The target was a DUF3240 family protein from Pseudomonadota.

Target sequence: MKHADCCLTIVFPVALEGNIIDHLLEHPELASGFTTVEVEGHGKGSVYRSANEQVRGRAQRVKMEIVMERNDAQALVAHLKESLPTSEVAYWIAPIYEFGRFA

Starting nanobody, numbered sequentially along the chain: DVQLVESGGGLVQPGGSLRLSCAASGRTVGTHPMGWFRQAPGKEREFVVAILRSGTTLDAVSLEGRFTISRDNAKNTVYLQINSLRPEDTAVYYCASTTGLIYNGGNAEFLNAYWGQGTLVTVSS

The predicted pose of the binder on its target:
């Protein structure tokens, strides 16, 4: 396993989850794992995709977290931006001090 | 109110095959990740295979590709094809649906999952 020194977080509409995960699976050299959870999006720039979202004013999103080497995170983001040039996907990269497993 | 009902388990000989079914209600199988897990007596429940909204599958690498997931959105049903059955495949097989998952390159966990009651597969020697 490469030395992971950052966490890449990507937030996107649920409809794009398949596209995002397919890109990850095509690049196992960049990332071998991820965690997802459904979240609700609020605020400026939210795009409502369903009648239920439009009625309730809440956008359904997925938050994905990937622990990675920093250069690999930047490369993955570049691939995703090229493939999915949309303002509906947000990301950030934060440093981490340590990654490990209890066993 | 999400309900998942597994069927198709039974007694089979080593080398045989089975197809399990998971009929869903209260949720469309194509709108959330679906998967199969199994639990042998005295063991923890373990990941077998999942299918994502897109149709992309995630397989447990330890199972050597003997397990194939598919779905039929018109019947709102997910299937598990089990080939080349071995005695160690004896377990209760559970269907699950989730809103979030952890994937680590050969294993997965379903978060906030709905589970079926399970169907028993017994592989006799």
């Amino acid at each position: 396993m490469k030395h992971a020194d950052c966490c890449l977080t990507i937030v996107f509409p649920v409809a794009l989850e398949g596209n995002i995960i397919d890109h990850l699976l095509e690049h196992p050299e960049l990332a071998s794992g991820f965690t997802t959870v459904e979240v609700e999006g609020h605020g400026k720039g939210s795009v409502y995709r369903s009648a239920n979202e439009q009625v309730r004013g809440r956008a359904q999103r997925v938050k994905m977290e990937i622990v990675m080497e920093r250069n690999d995170a930047q490369a993955l983001v570049a691939h995703l931006k090229e493939s999915l040039p949309t303002s509906e996907v947000a990301y950030w990269i934060a440093p981490i001090y340590e990654f490990g497993r209890f066993a | 109110d999400v309900q998942l009902v597994e069927s198709g388990g039974g007694l089979v000989q080593p080398g045989g095959s089975l197809r399990l079914s998971c009929a869903a209600s209260g949720r469309t199988v194509g709108t959330h990740p679906m998967g199969w897990f199994r639990q042998a007596p005295g063991k923890e429940r373990e990941f077998v295979v999942a299918i994502l909204r897109s149709g992309t599958t995630l397989d447990a690498v330890s199972l050597e590709g003997r397990f194939t997931i598919s779905r039929d959105n018109a019947k709102n049903t997910v299937y598990l094809q089990i080939n080349s059955l071995r005695p160690e495949d004896t377990a209760v097989y559970y269907c699950a649906s989730t809103t979030g998952l952890i994937y680590n390159g050969g294993n997965a966990e379903f978060l906030n999952a709905y589970w079926g009651q399970g169907t028993l597969v017994t592989v006799s020697s």

All structures and changes in binding described here were predicted by computer, and none was measured.

The first candidate changed the binder's CDR3, taking Tyr103 to Arg and Gly105 to Thr. Tyr103 had paired its backbone with target Phe34 and rested against it, while Gly105 made a backbone hydrogen bond to target Ser32. Predicted binding was weaker. No reliable pose emerged, so neither the lost ring nor the lost glycine flexibility could be singled out.

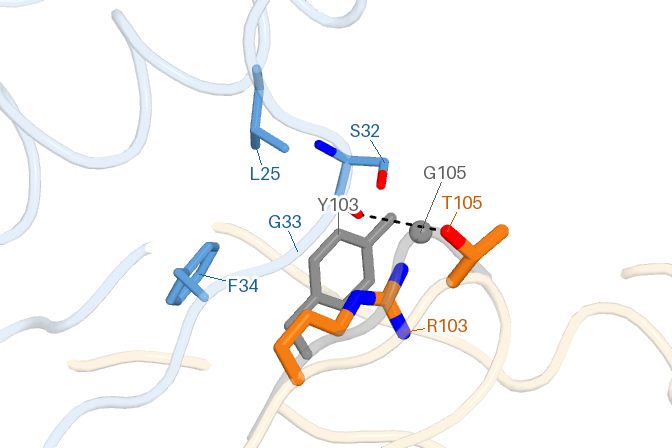
Tyr103 to Arg and Gly105 to Thr near target Ser32 and Phe34, with old side chains gray, new ones orange and target residues blue. The close-ups each come from a single predicted structure, whose polar contacts are dashed; the text follows the consensus of the predictions, so the two can differ.

The next candidate combined Leu58 to Asp in CDR2 with Leu101 to Ile in CDR3. Leu58 had touched target Leu25, and Leu101 had packed against target Phe34 while its backbone bonded to target Thr36. The pair weakened predicted binding and left the placement uncertain. A charge beside a hydrophobic residue, or branching close to a paired backbone, could have been responsible.

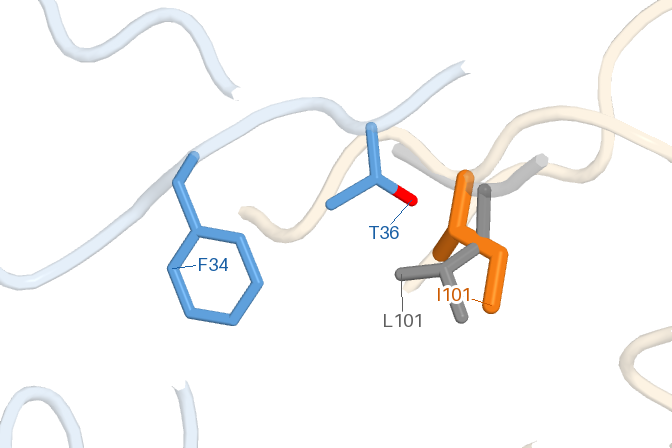
Leu101 to Ile beside target Phe34 and Thr36.

Leu52 to Ala, in CDR2, came with Tyr103 to Glu. The old side chains had lain against target Ile21 and Phe34, respectively. Binding was again predicted to be weaker, with no dependable structure. Both mutations removed hydrophobic surface, a plausible shared cause.

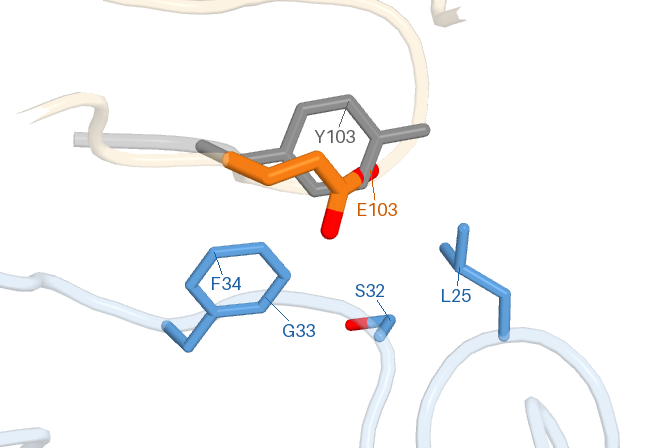
Tyr103 to Glu, overlaid on the parent's pose, near target Leu25 and Phe34.

Arg53 to Tyr and Leu111 to Tyr replaced two peripheral binder residues. Arg53 had grazed target Val14, Glu17 and Glu38, and Leu111 had just reached target Thr36. Predicted binding hardly moved, so the parent stayed. Tyr53 packed against Val14 and made a backbone hydrogen bond to Glu17, and Tyr111 bonded to the Thr36 backbone. Binder Thr99 stopped packing on Glu38, perhaps offsetting these gains.

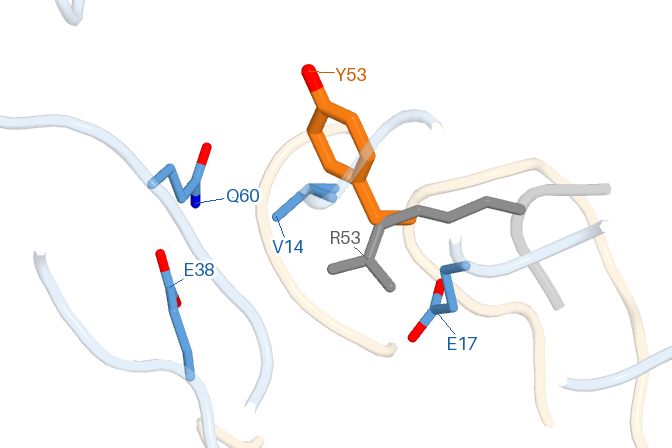
Arg53 to Tyr among target Val14, Glu17 and Glu38.

Ile102 to Ala shortened a CDR3 side chain that sat against target Thr35. This left predicted binding about level, and it was not kept. Alanine still reached Thr35, suggesting that the isoleucine's bulk added little. Elsewhere, binder Arg53 gained packing on target Glu38, while Ser54, Thr99 and Leu101 lost some of theirs.

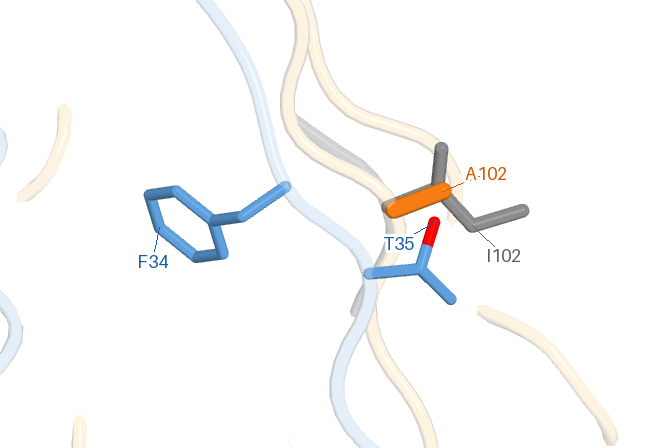
Ile102 to Ala beside target Phe34 and Thr35.

Leu101 to Pro altered the binder residue that touched target Phe34 and bonded through its backbone to Thr36. The prediction was for weaker binding, and the complex could not be placed with confidence. Proline lacks an amide hydrogen and restricts the backbone, so it probably disrupted pairing with the target strand.

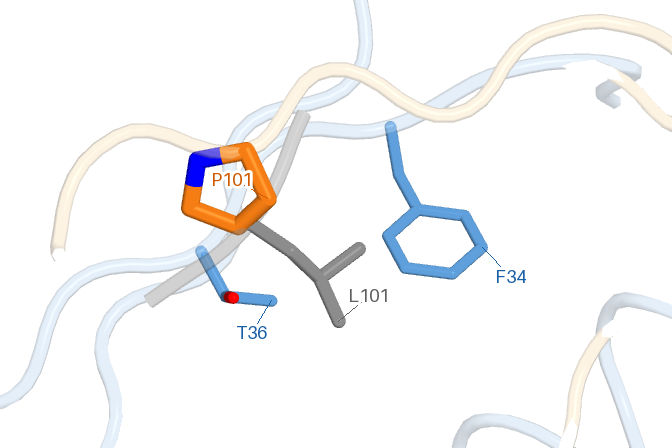
Leu101 to Pro beside target Phe34 and Thr36.

Ile102 to His returned to the binder side chain lying against target Thr35. Predicted binding was stronger, and this candidate became the parent. Histidine kept the packing and added a hydrogen bond to Thr35. Threonine has both a methyl and a hydroxyl, so a polar ring likely suited it better than isoleucine or alanine.

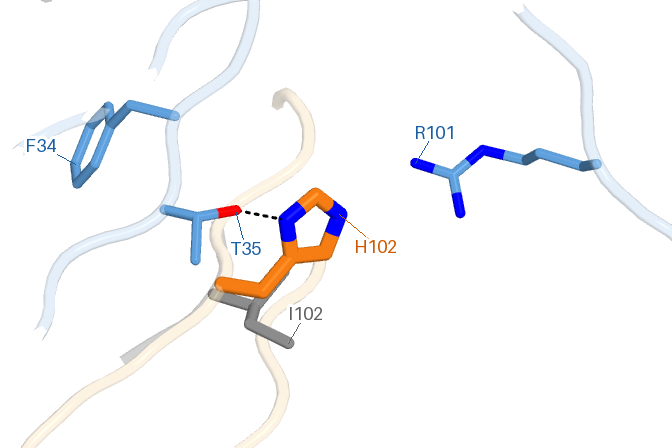
Ile102 to His near target Phe34 and Thr35.

Asn104 to Ser changed a CDR3 residue that only brushed target Ser32, Gly33 and Arg101. Predicted binding was essentially unchanged, and the parent was retained. Serine formed a hydrogen bond to target Arg101, while binder Leu58 lost its packing on target Leu25, possibly an even trade.

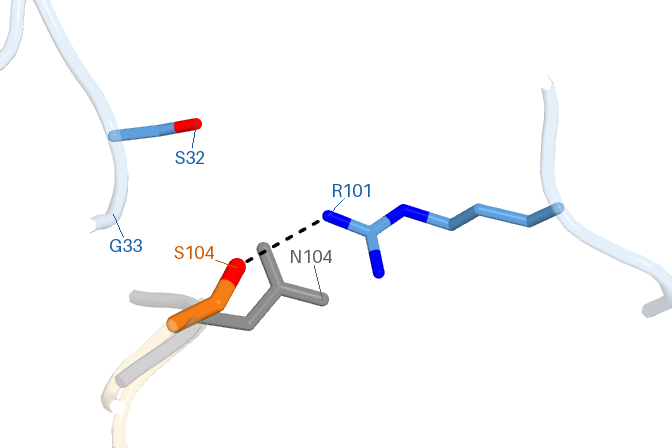
Asn104 to Ser near target Ser32, Gly33 and Arg101.

Another candidate carried Leu52 to Ile and Leu111 to Ile. The binder's Leu52 had leaned on target Ile21, and Leu111 had skimmed target Thr35 and Thr36. There was no clear shift in predicted binding, and neither mutation was kept. Both isoleucines reproduced the old contacts, as similar side chains often do, although binder His102 lost its packing on Thr35.

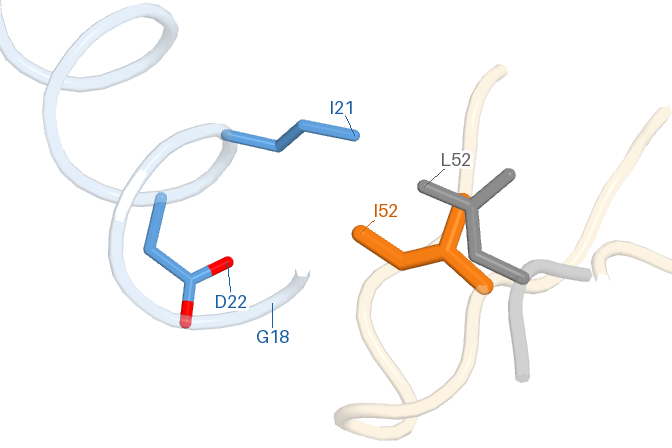
Leu52 to Ile near target Gly18, Ile21 and Asp22.

Ser54 to Gly and Thr99 to Ser trimmed CDR2 and CDR3. Ser54 had scarcely met target Gly18, whereas Thr99 had both packed against target Glu38 and paired with its backbone. Predicted binding held steady, and the parent stood. Gly54 made no lasting contact, and packing disappeared at Ser99 and His102. The backbone bond to Glu38 survived, suggesting that it mattered more than the threonine methyl.

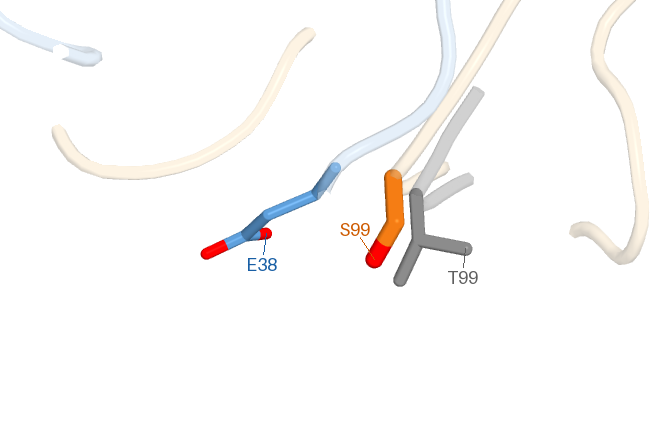
Thr99 to Ser beside target Glu38.

Leu58 to Ala cut back the binder side chain that touched target Leu25. On its own, it made predicted binding weaker. Alanine had no consistent contact, and binder Leu101 also lost its packing on target Phe34. Leu58 probably helped cover a hydrophobic patch formed by Leu25 and Phe34, which would also fit the earlier candidate carrying Asp58.

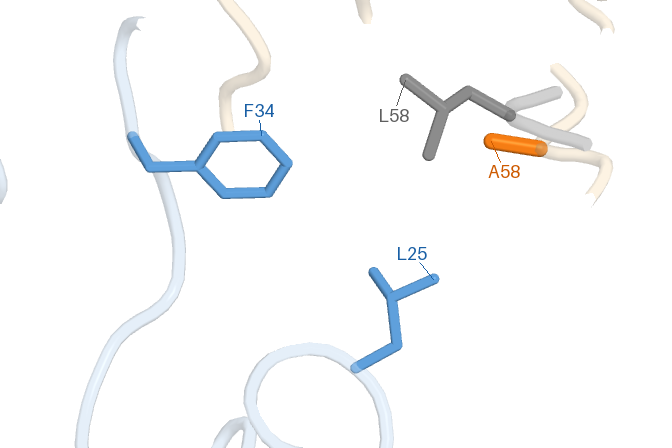
Leu58 to Ala near target Leu25 and Phe34.

Thr31 to Asp in CDR1 accompanied Gly100 to Ala in CDR3. Thr31 had no regular partner, and Gly100 had lightly touched target Thr36 and Val37. Together they gave stronger predicted binding and were carried forward. Ala100 packed against Val37, while Asp31 only grazed target Glu38. Binder His32 gained a hydrogen bond to Glu38, and Leu52 packed on target Glu17. In exchange, Arg53 lost a salt bridge to Glu17, and Leu101 lost its Phe34 packing and a bond to Thr36. The new methyl may have filled a gap, but neither mutation was tested alone.

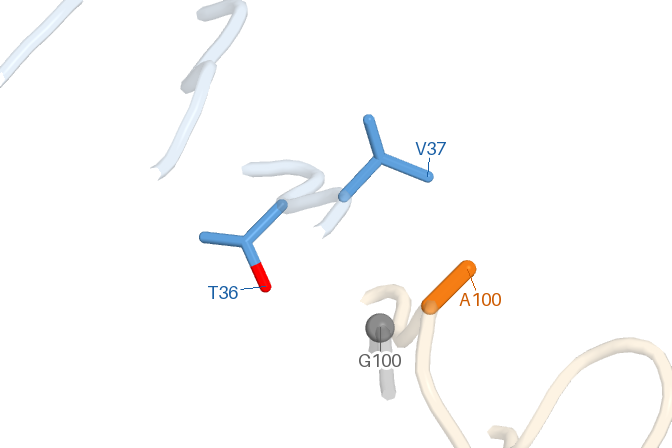
Gly100 to Ala beside target Thr36 and Val37.

Asn104 to Ser reappeared, now with Asn112 to Asp. In this parent, the binder's Asn104 had bonded to target Arg101, and Asn112 had no stable contact. Predicted binding came out stronger, making this the new parent. Ser104 bonded to the backbone of target Ser32, while Asp112 remained out of contact. Binder His32 gained packing on target Glu38, Arg53 bonded to the target's Arg61 backbone, and Thr56 met target Ile21. Since serine alone had been neutral earlier, the gain may have depended on Asp112 or on the changed parent.

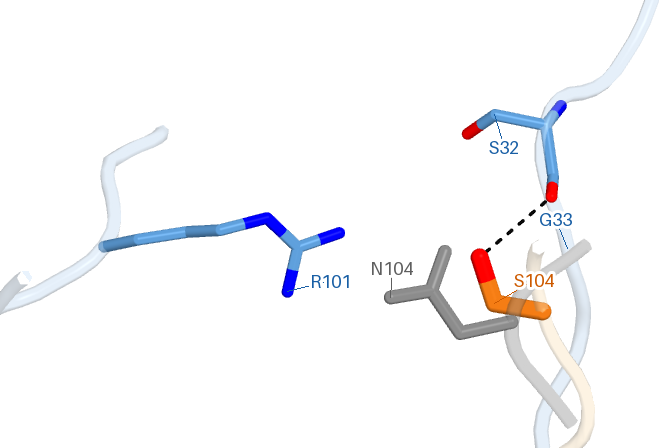
Asn104 to Ser among target Ser32, Gly33 and Arg101.

Asp31 to Lys was paired with Ser54 to Ile. Binder Asp31 had brushed target Glu38, and Ser54 by now packed against target Glu17 and bonded to it through both backbone and side chain. Weaker binding was predicted. Lys31 still only grazed Glu38 despite its complementary charge, and Ile54 packed on target Val14 and Ala15 instead of Glu17. The contacts just gained by His32, Arg53 and Thr56 vanished. Losing the Glu17 bonds was a plausible cause, though the lysine could have contributed.

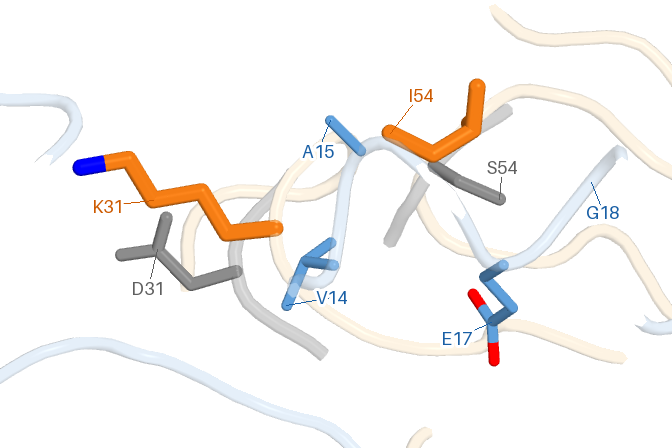
Ser54 to Ile and Asp31 to Lys, with target Val14, Ala15, Glu17 and Gly18.

Ser104 to Phe replaced the binder hydroxyl at the residue bonded to the target's Ser32 backbone. The ring weakened predicted binding. It packed against target Ser32 and Arg101 without that hydrogen bond, and in CDR2, Ser54 lost its backbone bond to Glu17 and Thr56 its packing on Ile21. Bulk at this polar edge may have shifted the whole binder.

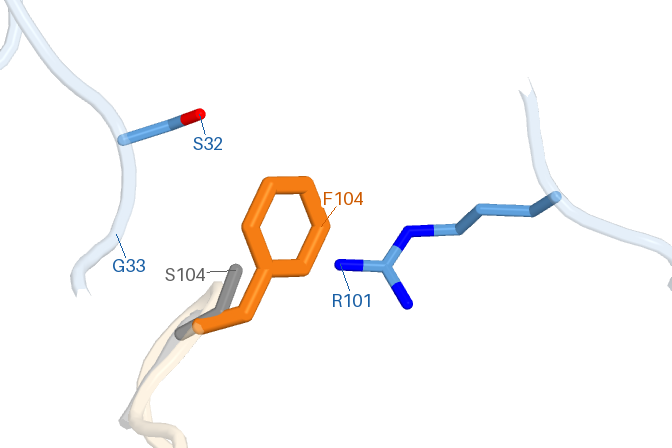
Ser104 to Phe near target Ser32, Gly33 and Arg101.

Leu52 to Ile was then combined with Thr98 to Gln in CDR3. Leu52 now rested against target Glu17, and Thr98 made only glancing contact with target Glu38. Predicted binding was far weaker, and no trustworthy pose remained. The earlier tolerance of Ile52 cast suspicion on the longer glutamine, but position 52 had since changed partners, so the cause stayed open.

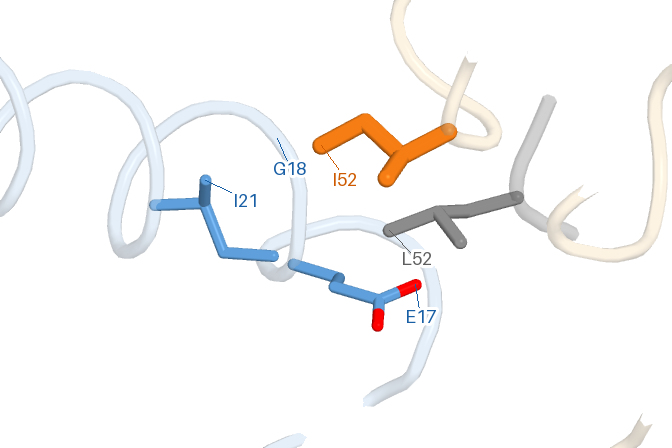
Leu52 to Ile near target Glu17, Gly18 and Ile21.

Tyr103 to Arg was tried with Ser104 to Thr. Binder Tyr103 had packed and paired with target Phe34, and Ser104 had bonded to the target's Ser32 backbone. The result was much weaker predicted binding. Arg103 kept both kinds of contact with Phe34, while Thr104 lost the hydrogen bond and merely skirted target Ser32, Gly33 and Arg101. These changes did not fully explain so large a drop, although every candidate that put a charge in place of Tyr103 fared worse, always alongside another mutation.

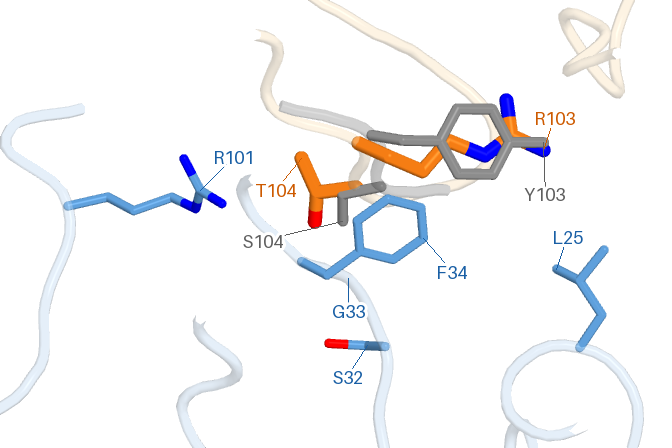
Tyr103 to Arg and Ser104 to Thr near target Ser32, Phe34 and Arg101.

The best design carried Thr31 to Asp, Gly100 to Ala, Ile102 to His, Asn104 to Ser and Asn112 to Asp. Its predicted binding was far stronger than that of the starting nanobody, with moderate confidence in the modelled interface.

Final sequence: DVQLVESGGGLVQPGGSLRLSCAASGRTVGDHPMGWFRQAPGKEREFVVAILRSGTTLDAVSLEGRFTISRDNAKNTVYLQINSLRPEDTAVYYCASTTALHYSGGNAEFLDAYWGQGTLVTVSS

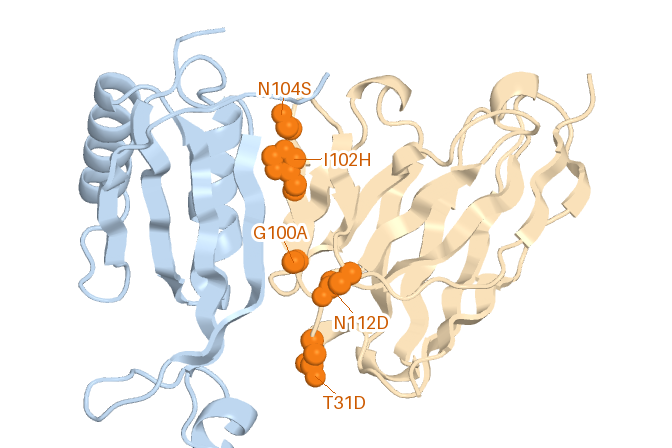
The final complex, with the target pale blue, the binder pale orange and the mutated side chains as orange spheres.

The predictions favored a CDR3 running along the target strand, with binder positions 99, 101 and 103 pairing their backbones with target Glu38, Thr36 and Phe34. Between them, the best design had a small Ala100 against Val37 and a polar His102 bonded to Thr35, the only gain isolated to one mutation. The target's Leu25 and Phe34 patch appeared to want substantial hydrophobic or aromatic side chains, supplied by Leu58 and Tyr103, while its Ser32 edge suited a small polar residue at 104. On the target helix, binder Leu52 and Ser54 engaged Glu17 and Thr56 met Ile21, and binder His32 and Arg53 provided polar partners for target Glu38.

The predictions argued against proline at 101, alanine at 58 and a bulky ring at 104. Less certainly, because they were tested only in pairs, they also disfavored charges at 58 or 103, glutamine at 98, and a hydrophobic residue at 54 once it was bonded to Glu17.